# Nanobody mutations against a Spiroplasma YlxR domain protein

A phenylalanine on one of the target's helices sits at the middle of this site, where all three binding loops (CDRs) of the starting nanobody meet it. The target is a YlxR domain-containing protein from Spiroplasma, possibly a single domain of it. All structures and binding outcomes here are computed predictions, and none has been tested by experiment.

Target sequence: MIKKKEVLRKDIATGKMFPRNFLTRIVKNKKGEISVDLSYKAHGKGVYILLNEVSIKKLIQKSLLDRAYRTSINKNVYQKIEEELLALLKNE

Starting nanobody: QVQLQESGGGLVQAGSSLRLACAATGSFFGIPETGWYRQAPGKQRGMVAIIYRHNRTEYADSVKGRFTISRDNAKNTVYLQMNSLKPEDTATYYCHAGALVLTGGELDLRPYWGQGTQVTVSS

In silico complex, binder last:
Amino acid sequence: MIKKKEVLRKDIATGKMFPRNFLTRIVKNKKGEISVDLSYKAHGKGVYILLNEVSIKKLIQKSLLDRAYRTSINKNVYQKIEEELLALLKNE
Amino acid sequence: QVQLQESGGGLVQAGSSLRLACAATGSFFGIPETGWYRQAPGKQRGMVAIIYRHNRTEYADSVKGRFTISRDNAKNTVYLQMNSLKPEDTATYYCHAGALVLTGGELDLRPYWGQGTQVTVSS
Repeated sequence: MIKKKEVLRKDIATGKMFPRNFLTRIVKNKKGEISVDLSYKAHGKGVYILLNEVSIKKLIQKSLLDRAYRTSINKNVYQKIEEELLALLKNE
Repeated sequence: QVQLQESGGGLVQAGSSLRLACAATGSFFGIPETGWYRQAPGKQRGMVAIIYRHNRTEYADSVKGRFTISRDNAKNTVYLQMNSLKPEDTATYYCHAGALVLTGGELDLRPYWGQGTQVTVSS
């Protein structure tokens, strides 16, 4: 159920809108560094993904960060983000 | 295809504590939101506490400092620890979850409700 005054963000894996609190934020800072942001407050351009096995696989297979950030993202960055997301999934 | 089972309700005296549990079973790919809602006779169902991704939480003002929501990921169970109970907390407590399920091969977020558990707090 969507609540009044809920902030909605697009999930890059499904393209659907969800309350931000349902999603995991990935941020690209001014130096071009990309990381998972659990605080939602890190400075930079944020994109959002639903945290689950299907979406993580799609992120890698479809290069979703390239599209979201409109630039080519290094394979090593994708590997780092995948590891962070999988670790979060195991702890959840 | 997701079932929510509440437990832990009962009749207690004011000042007592109770712990509610909501266990999720079935086929799902994650539960980004689980919450507790309550409904007293003649009132609308209202939010009590919600737990989101990365253990972010939200509480109704009337329960802040007394109630704590938490999650046990290994058991797919969300708990509501209710301390310093008051007669005003008397209600049927319902578990709600937004669960990710596959519908036609695509992930979809679907709402699920438990059947409710009664909490009665006497003076």

Numbering is sequential along each chain and follows no antibody scheme. The central residue is target Phe22, initially contacted by binder Pro32 and Glu33 (CDR1), Tyr52 and Arg53 (CDR2), and Leu109 (CDR3). Mutations are always in the binder, and each design is compared with its parent, the best design up to that point.

## I50V/H96Y

I50V/H96Y is predicted to make the binder far less potent than the parent. Ile50 in CDR2 has no steady target contact and His96 in CDR3 only grazes target Met1, yet the mutant has no reliable binding pose. The contacts do not explain this.

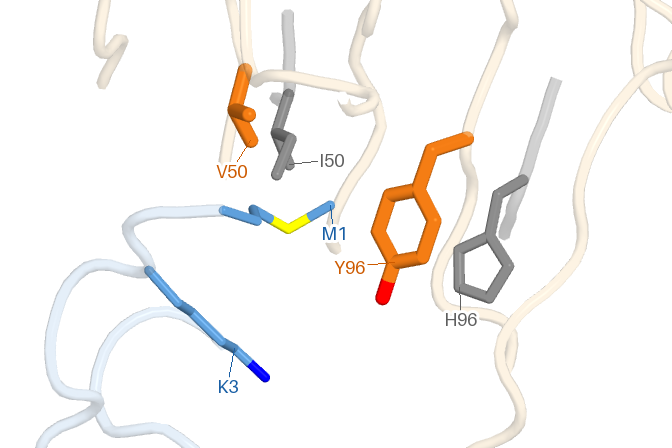
I50V/H96Y near target Met1 and Lys3, with old side chains in gray, new ones in orange and target residues in blue. The close-ups each come from a single predicted structure, whose polar contacts are dashed; some don't hold up in repeat predictions, and the text doesn't count them.

## Y52S/L107Y

With Y52S/L107Y, the complex is expected to be much less stable. In the parent, Tyr52 lies against target Asn21 and Phe22, while CDR3's Leu107 meets target Val54 and makes a backbone hydrogen bond to target Lys16. One mutation removes a ring, the other adds a larger, more polar side chain, and no dependable pose emerges.

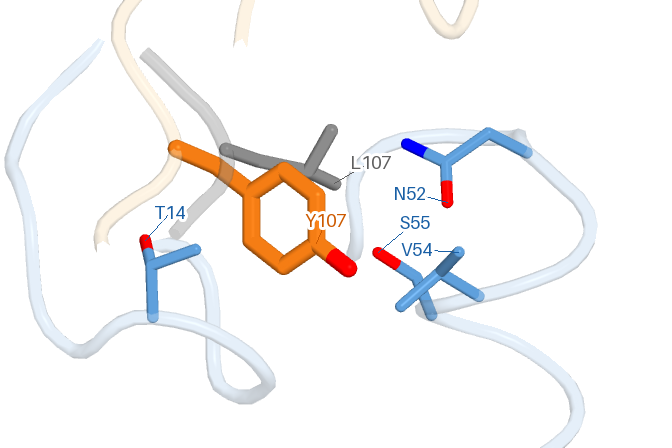
L107Y with target Thr14, Asn52, Val54 and Ser55.

## F29L/Y52S

For F29L/Y52S, predicted binding is about unchanged, and the parent stays. Leucine preserves the hydrophobic contact of CDR1's Phe29 with target Val54, while Ser52 keeps target Asn21 but loses Phe22. Binder Leu107 gains target Thr14, and binder Asp108 loses its salt bridge to target Lys16. Since Y52S is tolerated here, L107Y probably contributes to the previous loss.

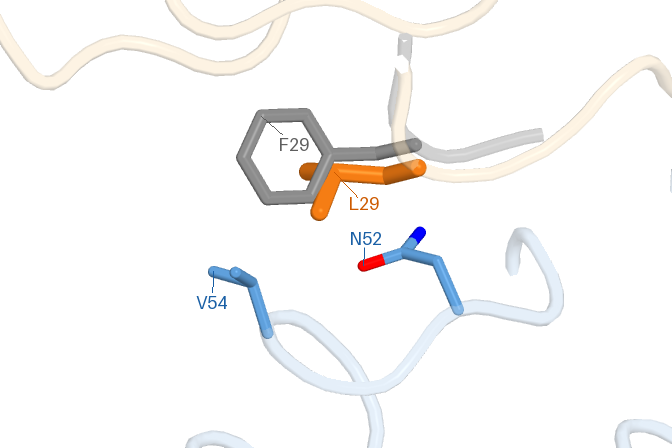
F29L with target Asn52 and Val54.

## R56K/L109Y

R56K/L109Y is likely to leave the binder far less potent, with no reliable modelled pose. CDR2's Arg56 hydrogen-bonds to target Tyr40 and the Leu38 backbone, and rests against the Tyr40 ring. Lysine keeps the charge but lacks the flat, multi-donor guanidinium group. Tyrosine, meanwhile, may crowd the space where Leu109 meets target Phe18 and Phe22.

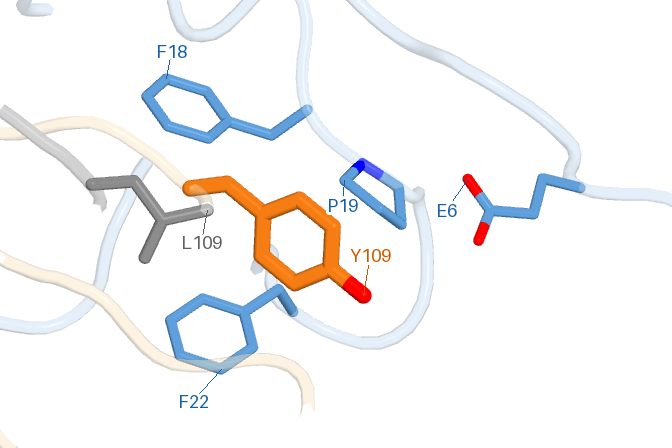
L109Y with target Glu6, Phe18, Pro19 and Phe22.

## E58W/L109Y

If the binder acquires E58W/L109Y, predicted stability falls steeply. Tryptophan removes the like charge that CDR2's Glu58 holds near target Glu6, but again no credible pose forms. L109Y is common to this design and the last, which casts suspicion on it without isolating it.

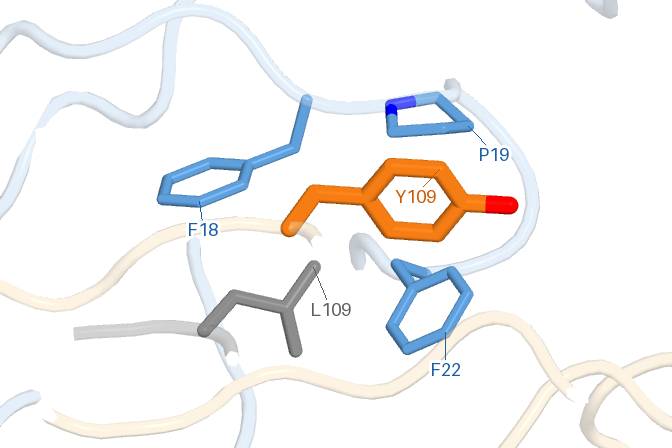
L109Y with target Phe18, Pro19 and Phe22.

## E33K/G98I

The prediction for E33K/G98I is improved binding, and this design becomes the parent. Lys33 touches target Phe22 as the glutamate did, and CDR3's Ile98 adds a hydrophobic contact with that ring where glycine had none. Binder Pro32 and Leu109 both gain target Leu50, though binder Arg53 loses a backbone hydrogen bond to target Asn21. Fuller burial of Phe22 is a plausible cause, but the two mutations cannot be separated.

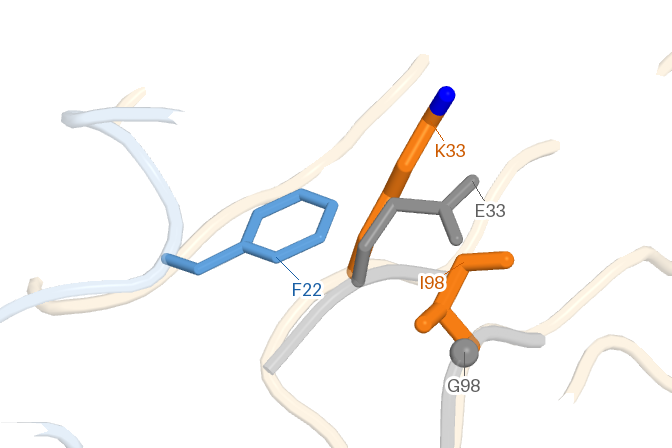
E33K/G98I around target Phe22.

## Y52H/D108Y

Y52H/D108Y is expected to cut potency sharply. His52 loses the tyrosine's contact with target Phe22 and scarcely reaches Asn21. Tyr108 only brushes target Lys16, as Asp108 does in this parent. Binder Pro32, Arg56 and Leu107 also lose packing, suggesting a looser fit across the site.

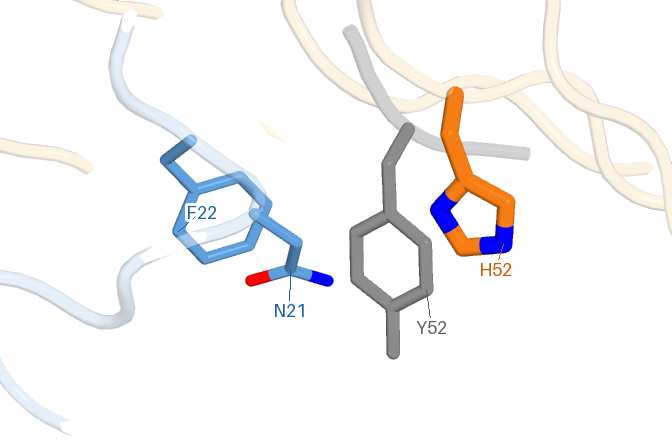
Y52H with target Asn21 and Phe22.

## F29L/Y52H

Given F29L/Y52H, the modelled complex is less stable. Leu29 moves from target Val54 to Asn52, and His52 again fails to reach target Phe22. Binder His54 and Arg56 lose hydrogen bonds to target Thr24 and Asn21, respectively. The smaller, more polar ring seems a poor substitute for tyrosine.

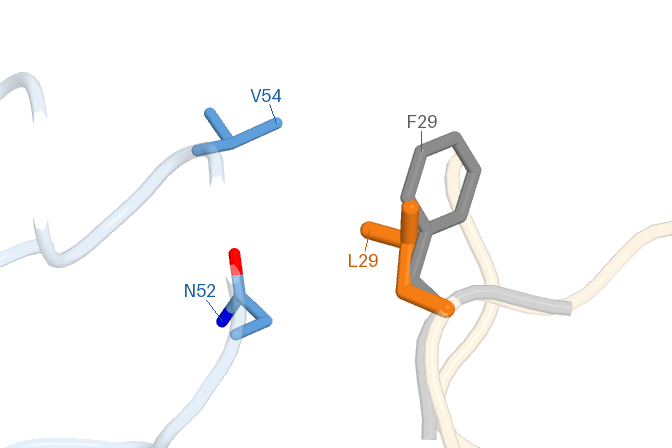
F29L with target Asn52 and Val54.

## K33F/R53S

K33F/R53S leaves predicted binding about level, so the parent is retained. Phe33 takes over the contact with target Phe22. Arg53 packs against that ring, hydrogen-bonds to the target Leu51 backbone and forms a salt bridge with target Glu92; serine trades these for a hydrogen bond to the Phe22 backbone. The arginine appears dispensable, unless Phe33 is compensating.

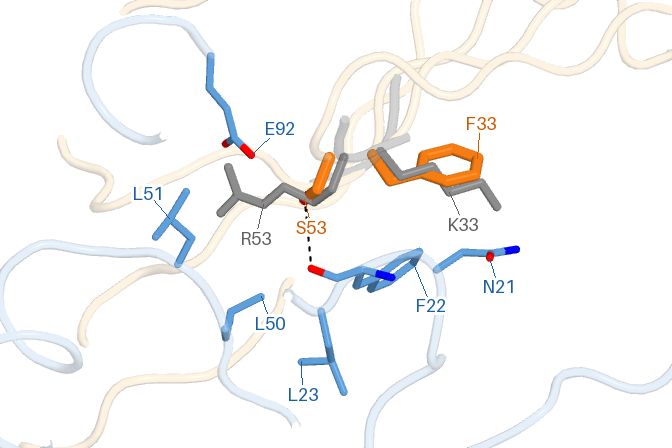
K33F/R53S with target Asn21, Phe22, Leu23, Leu50, Leu51 and Glu92.

## R56S/L109W

R56S/L109W may render the binder far less potent, as the model finds no convincing pose. Serine is probably too short to reproduce Arg56's contacts with target Asn21 and Tyr40. Tryptophan, like tyrosine, may be too bulky for Leu109's place among target Phe18, Phe22 and Leu50.

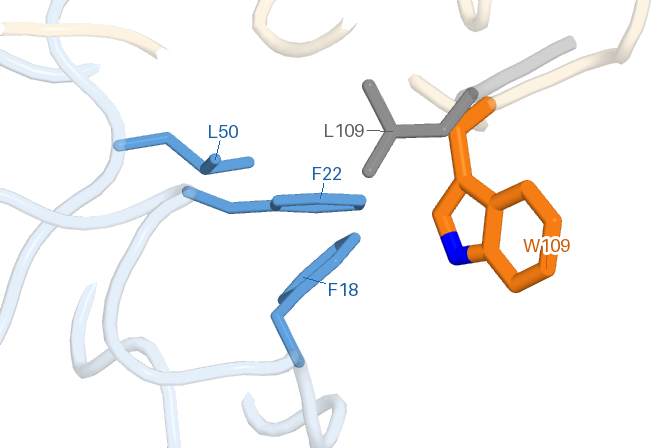
L109W with target Phe18, Phe22 and Leu50.

## R53I/N55R

Once the binder carries R53I/N55R, the complex is predicted to be more stable, and both mutations go forward. Ile53 gives up the arginine's polar bonds and packs against target Phe22 and Leu51. Nearby in CDR2, Arg55 hydrogen-bonds to the target Asn91 backbone, where the asparagine had no steady contact. This arrangement plausibly suits a greasy patch with a polar rim, although binder Pro32 loses target Leu50 and binder Arg56 loses target Asn21.

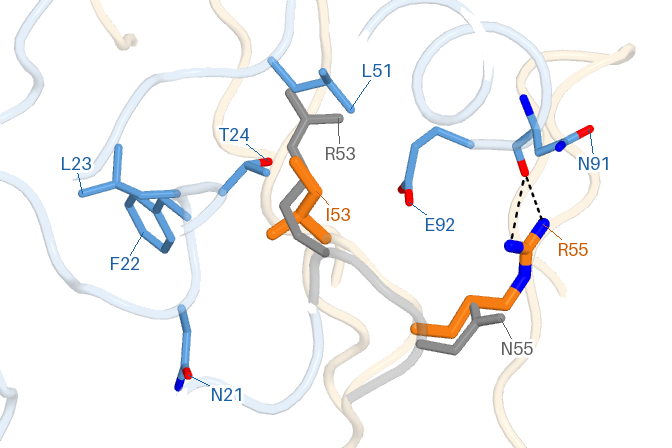
R53I/N55R with target Asn21, Phe22, Leu23, Thr24, Leu51, Asn91 and Glu92.

## Y52S/D108E

For Y52S/D108E, the computed result is weaker binding. Ser52 leaves target Asn21 and Phe22, and binder Ile53 shifts from target Leu51 toward Asn21 and Leu23. In this parent Asp108 forms a salt bridge with target Lys16, which the longer glutamate fails to keep. Charge alone seems insufficient there.

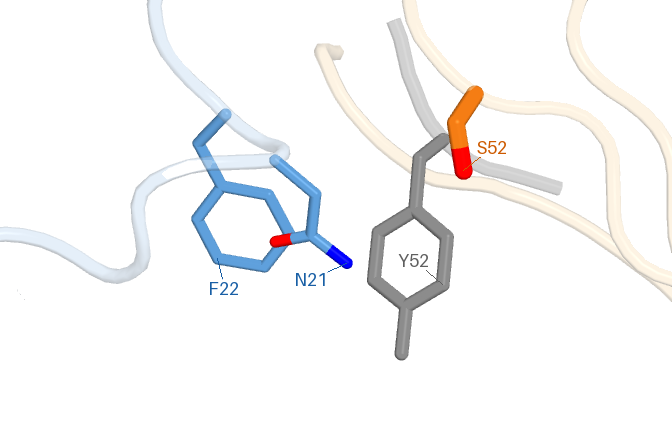
Y52S with target Asn21 and Phe22.

## P32L/I98V

P32L/I98V is predicted to lower potency greatly. Both new side chains still touch target Phe22, but binder Ile53 loses it, and binder His54 moves from target Thr24 toward Asn21 and Tyr40. Losing proline's rigidity or shortening the isoleucine may disturb how the loops sit together.

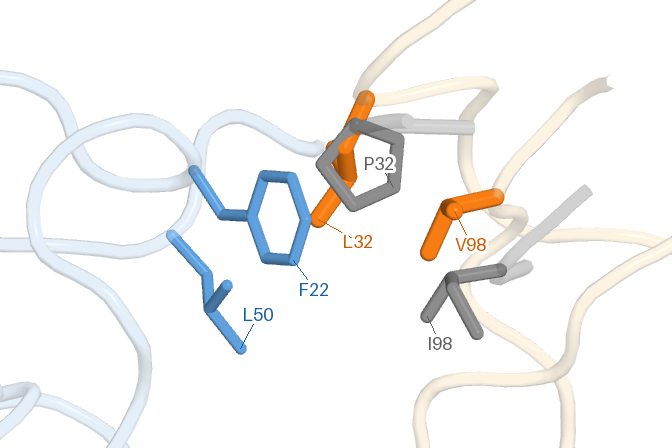
P32L/I98V with target Phe22 and Leu50.

## P32T/L107F

With P32T/L107F, the complex is expected to be far less stable. Thr32 still meets target Phe22, and Phe107 retains the leucine's contacts with target Lys16 and Val54. Binder Leu100 loses target Asn52, while binder Ile53 gains target Glu92. These small changes do not account for so large a drop.

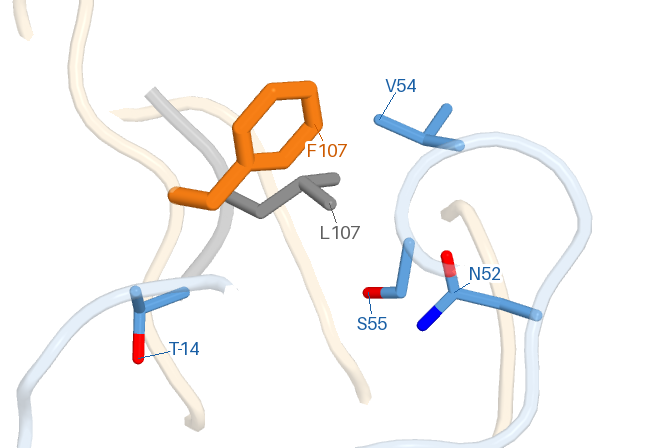
L107F with target Thr14, Asn52, Val54 and Ser55.

## R56Q/D108S

Predicted binding weakens with R56Q/D108S. Gln56 stays against target Tyr40 but lacks the arginine's hydrogen bonds to the target backbone at Leu38 and Ser39. Ser108 loses the salt bridge to target Lys16. Either missing polar anchor could explain the decline.

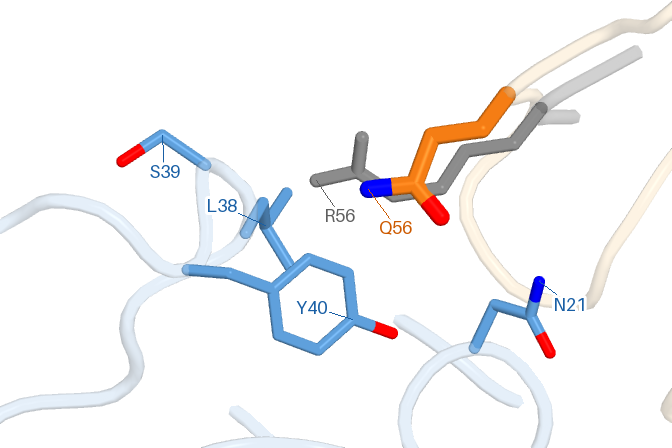
R56Q with target Asn21, Leu38, Ser39 and Tyr40.

## P32K/D108V

P32K/D108V is likely to make the binder less potent in the model. Lys32 keeps target Phe22, reaches Leu50 and hydrogen-bonds to the Leu51 backbone. Those additions apparently fail to offset the losses: Val108 cannot pair with target Lys16, and binder Phe29 and Ile53 leave target Val54 and Leu51, respectively.

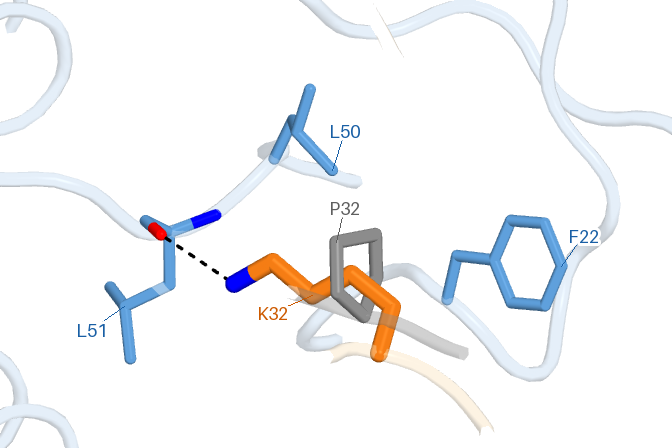
P32K with target Phe22, Leu50 and Leu51.

## Y52S/R56I

Should the binder take on Y52S/R56I, computed stability drops a long way. Ser52 has no steady target contact, while Ile56 hardly reaches target Tyr40 and cannot donate the arginine's hydrogen bonds. The binder's Asp108 salt bridge also disappears, suggesting that weakening CDR2 affects CDR3.

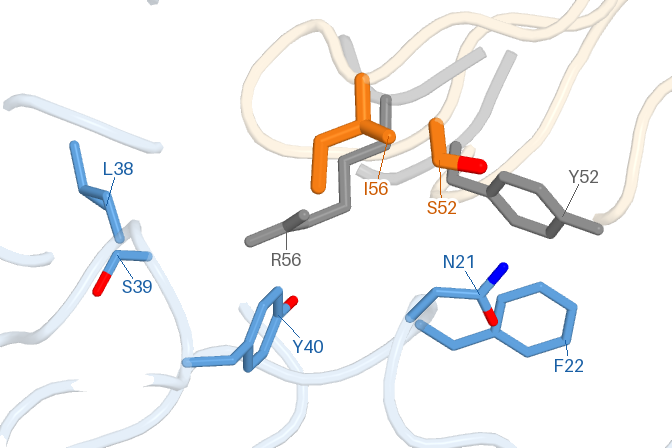
Y52S/R56I with target Asn21, Phe22, Leu38, Ser39 and Tyr40.

## P32W/Y52T

The prediction for P32W/Y52T is much weaker binding. Trp32 spreads over target Phe22, Leu50 and Leu51, but Thr52 loses the tyrosine's contacts and the whole pose shifts. Binder Leu107 leaves target Val54, and the Asp108 salt bridge breaks. The large indole may gain its contacts by displacing the binder.

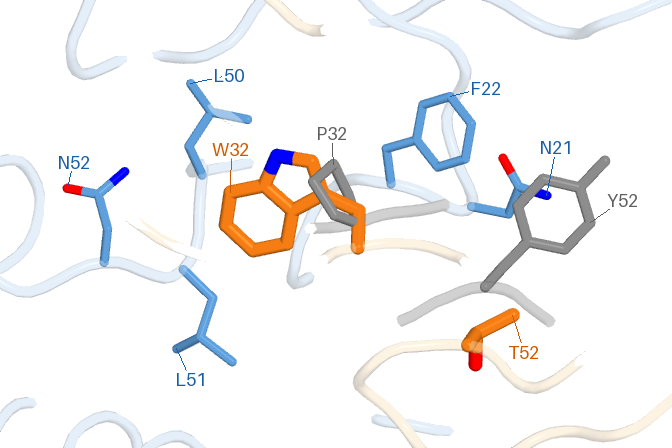
P32W/Y52T with target Asn21, Phe22, Leu50, Leu51 and Asn52.

## L100F/L107F

L100F/L107F is predicted to make the binder more potent, and it replaces the parent. CDR3's Phe100 keeps the leucine's contacts with target Leu50 and Asn52 and extends to Thr14. Phe107 holds target Val54 and the backbone bond to Lys16, while binder Asp108 gains packing against that lysine and binder Ile53 against target Glu92. The larger rings seem to fill out this edge of the site. Because L107F is accommodated here, P32T is the likelier cause of their earlier joint loss.

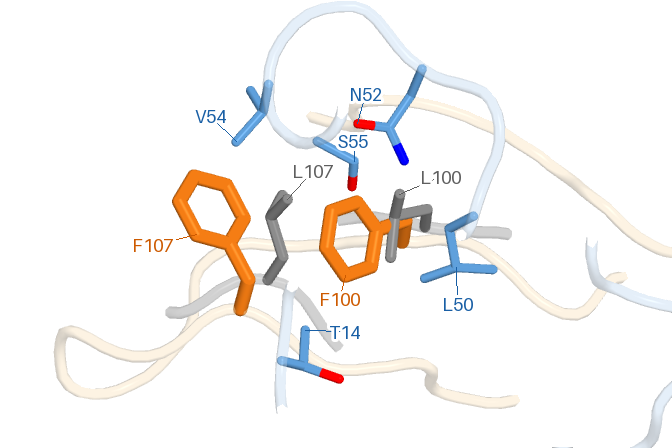
L100F/L107F with target Thr14, Leu50, Asn52, Val54 and Ser55.

## The resulting design and the site

The best design carries E33K/R53I/N55R/G98I/L100F/L107F. Its interface is modelled with confidence, and its predicted binding is far better than the starting nanobody's.

Final nanobody: QVQLQESGGGLVQAGSSLRLACAATGSFFGIPKTGWYRQAPGKQRGMVAIIYIHRRTEYADSVKGRFTISRDNAKNTVYLQMNSLKPEDTATYYCHAIAFVLTGGEFDLRPYWGQGTQVTVSS

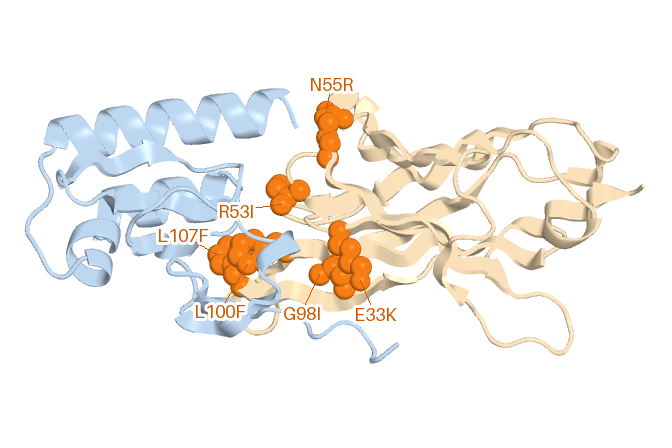
The final complex, with the target in pale blue, the binder in pale orange and side chains that differ from the start as orange spheres.

The predictions favor a close, largely hydrophobic enclosure of target Phe22, built from binder Pro32, Tyr52, Ile53, Ile98 and Leu109. Position 33 touches the ring as glutamate, lysine or phenylalanine and appears permissive. Beside this core, they favor binder Phe100 over target Thr14, Leu50 and Asn52, with binder Phe29 and Phe107 against target Val54.

At the rim, the favored side chains are polar. Binder His54 hydrogen-bonds to target Thr24 and Glu92, Arg55 to the target Asn91 and Glu92 backbone, and Arg56 to target Tyr40. Binder Asp108 pairs with target Lys16, and the framework's Arg71 with target Glu92.

The predictions disfavor large aromatics at binder position 109 and every replacement tried for Pro32, Arg56 or Asp108, even those that preserve charge or add contacts. Replacing Tyr52 is neutral at best. All mutations come in pairs, so these preferences are inferences, strongest where the same position fares alike with different partners.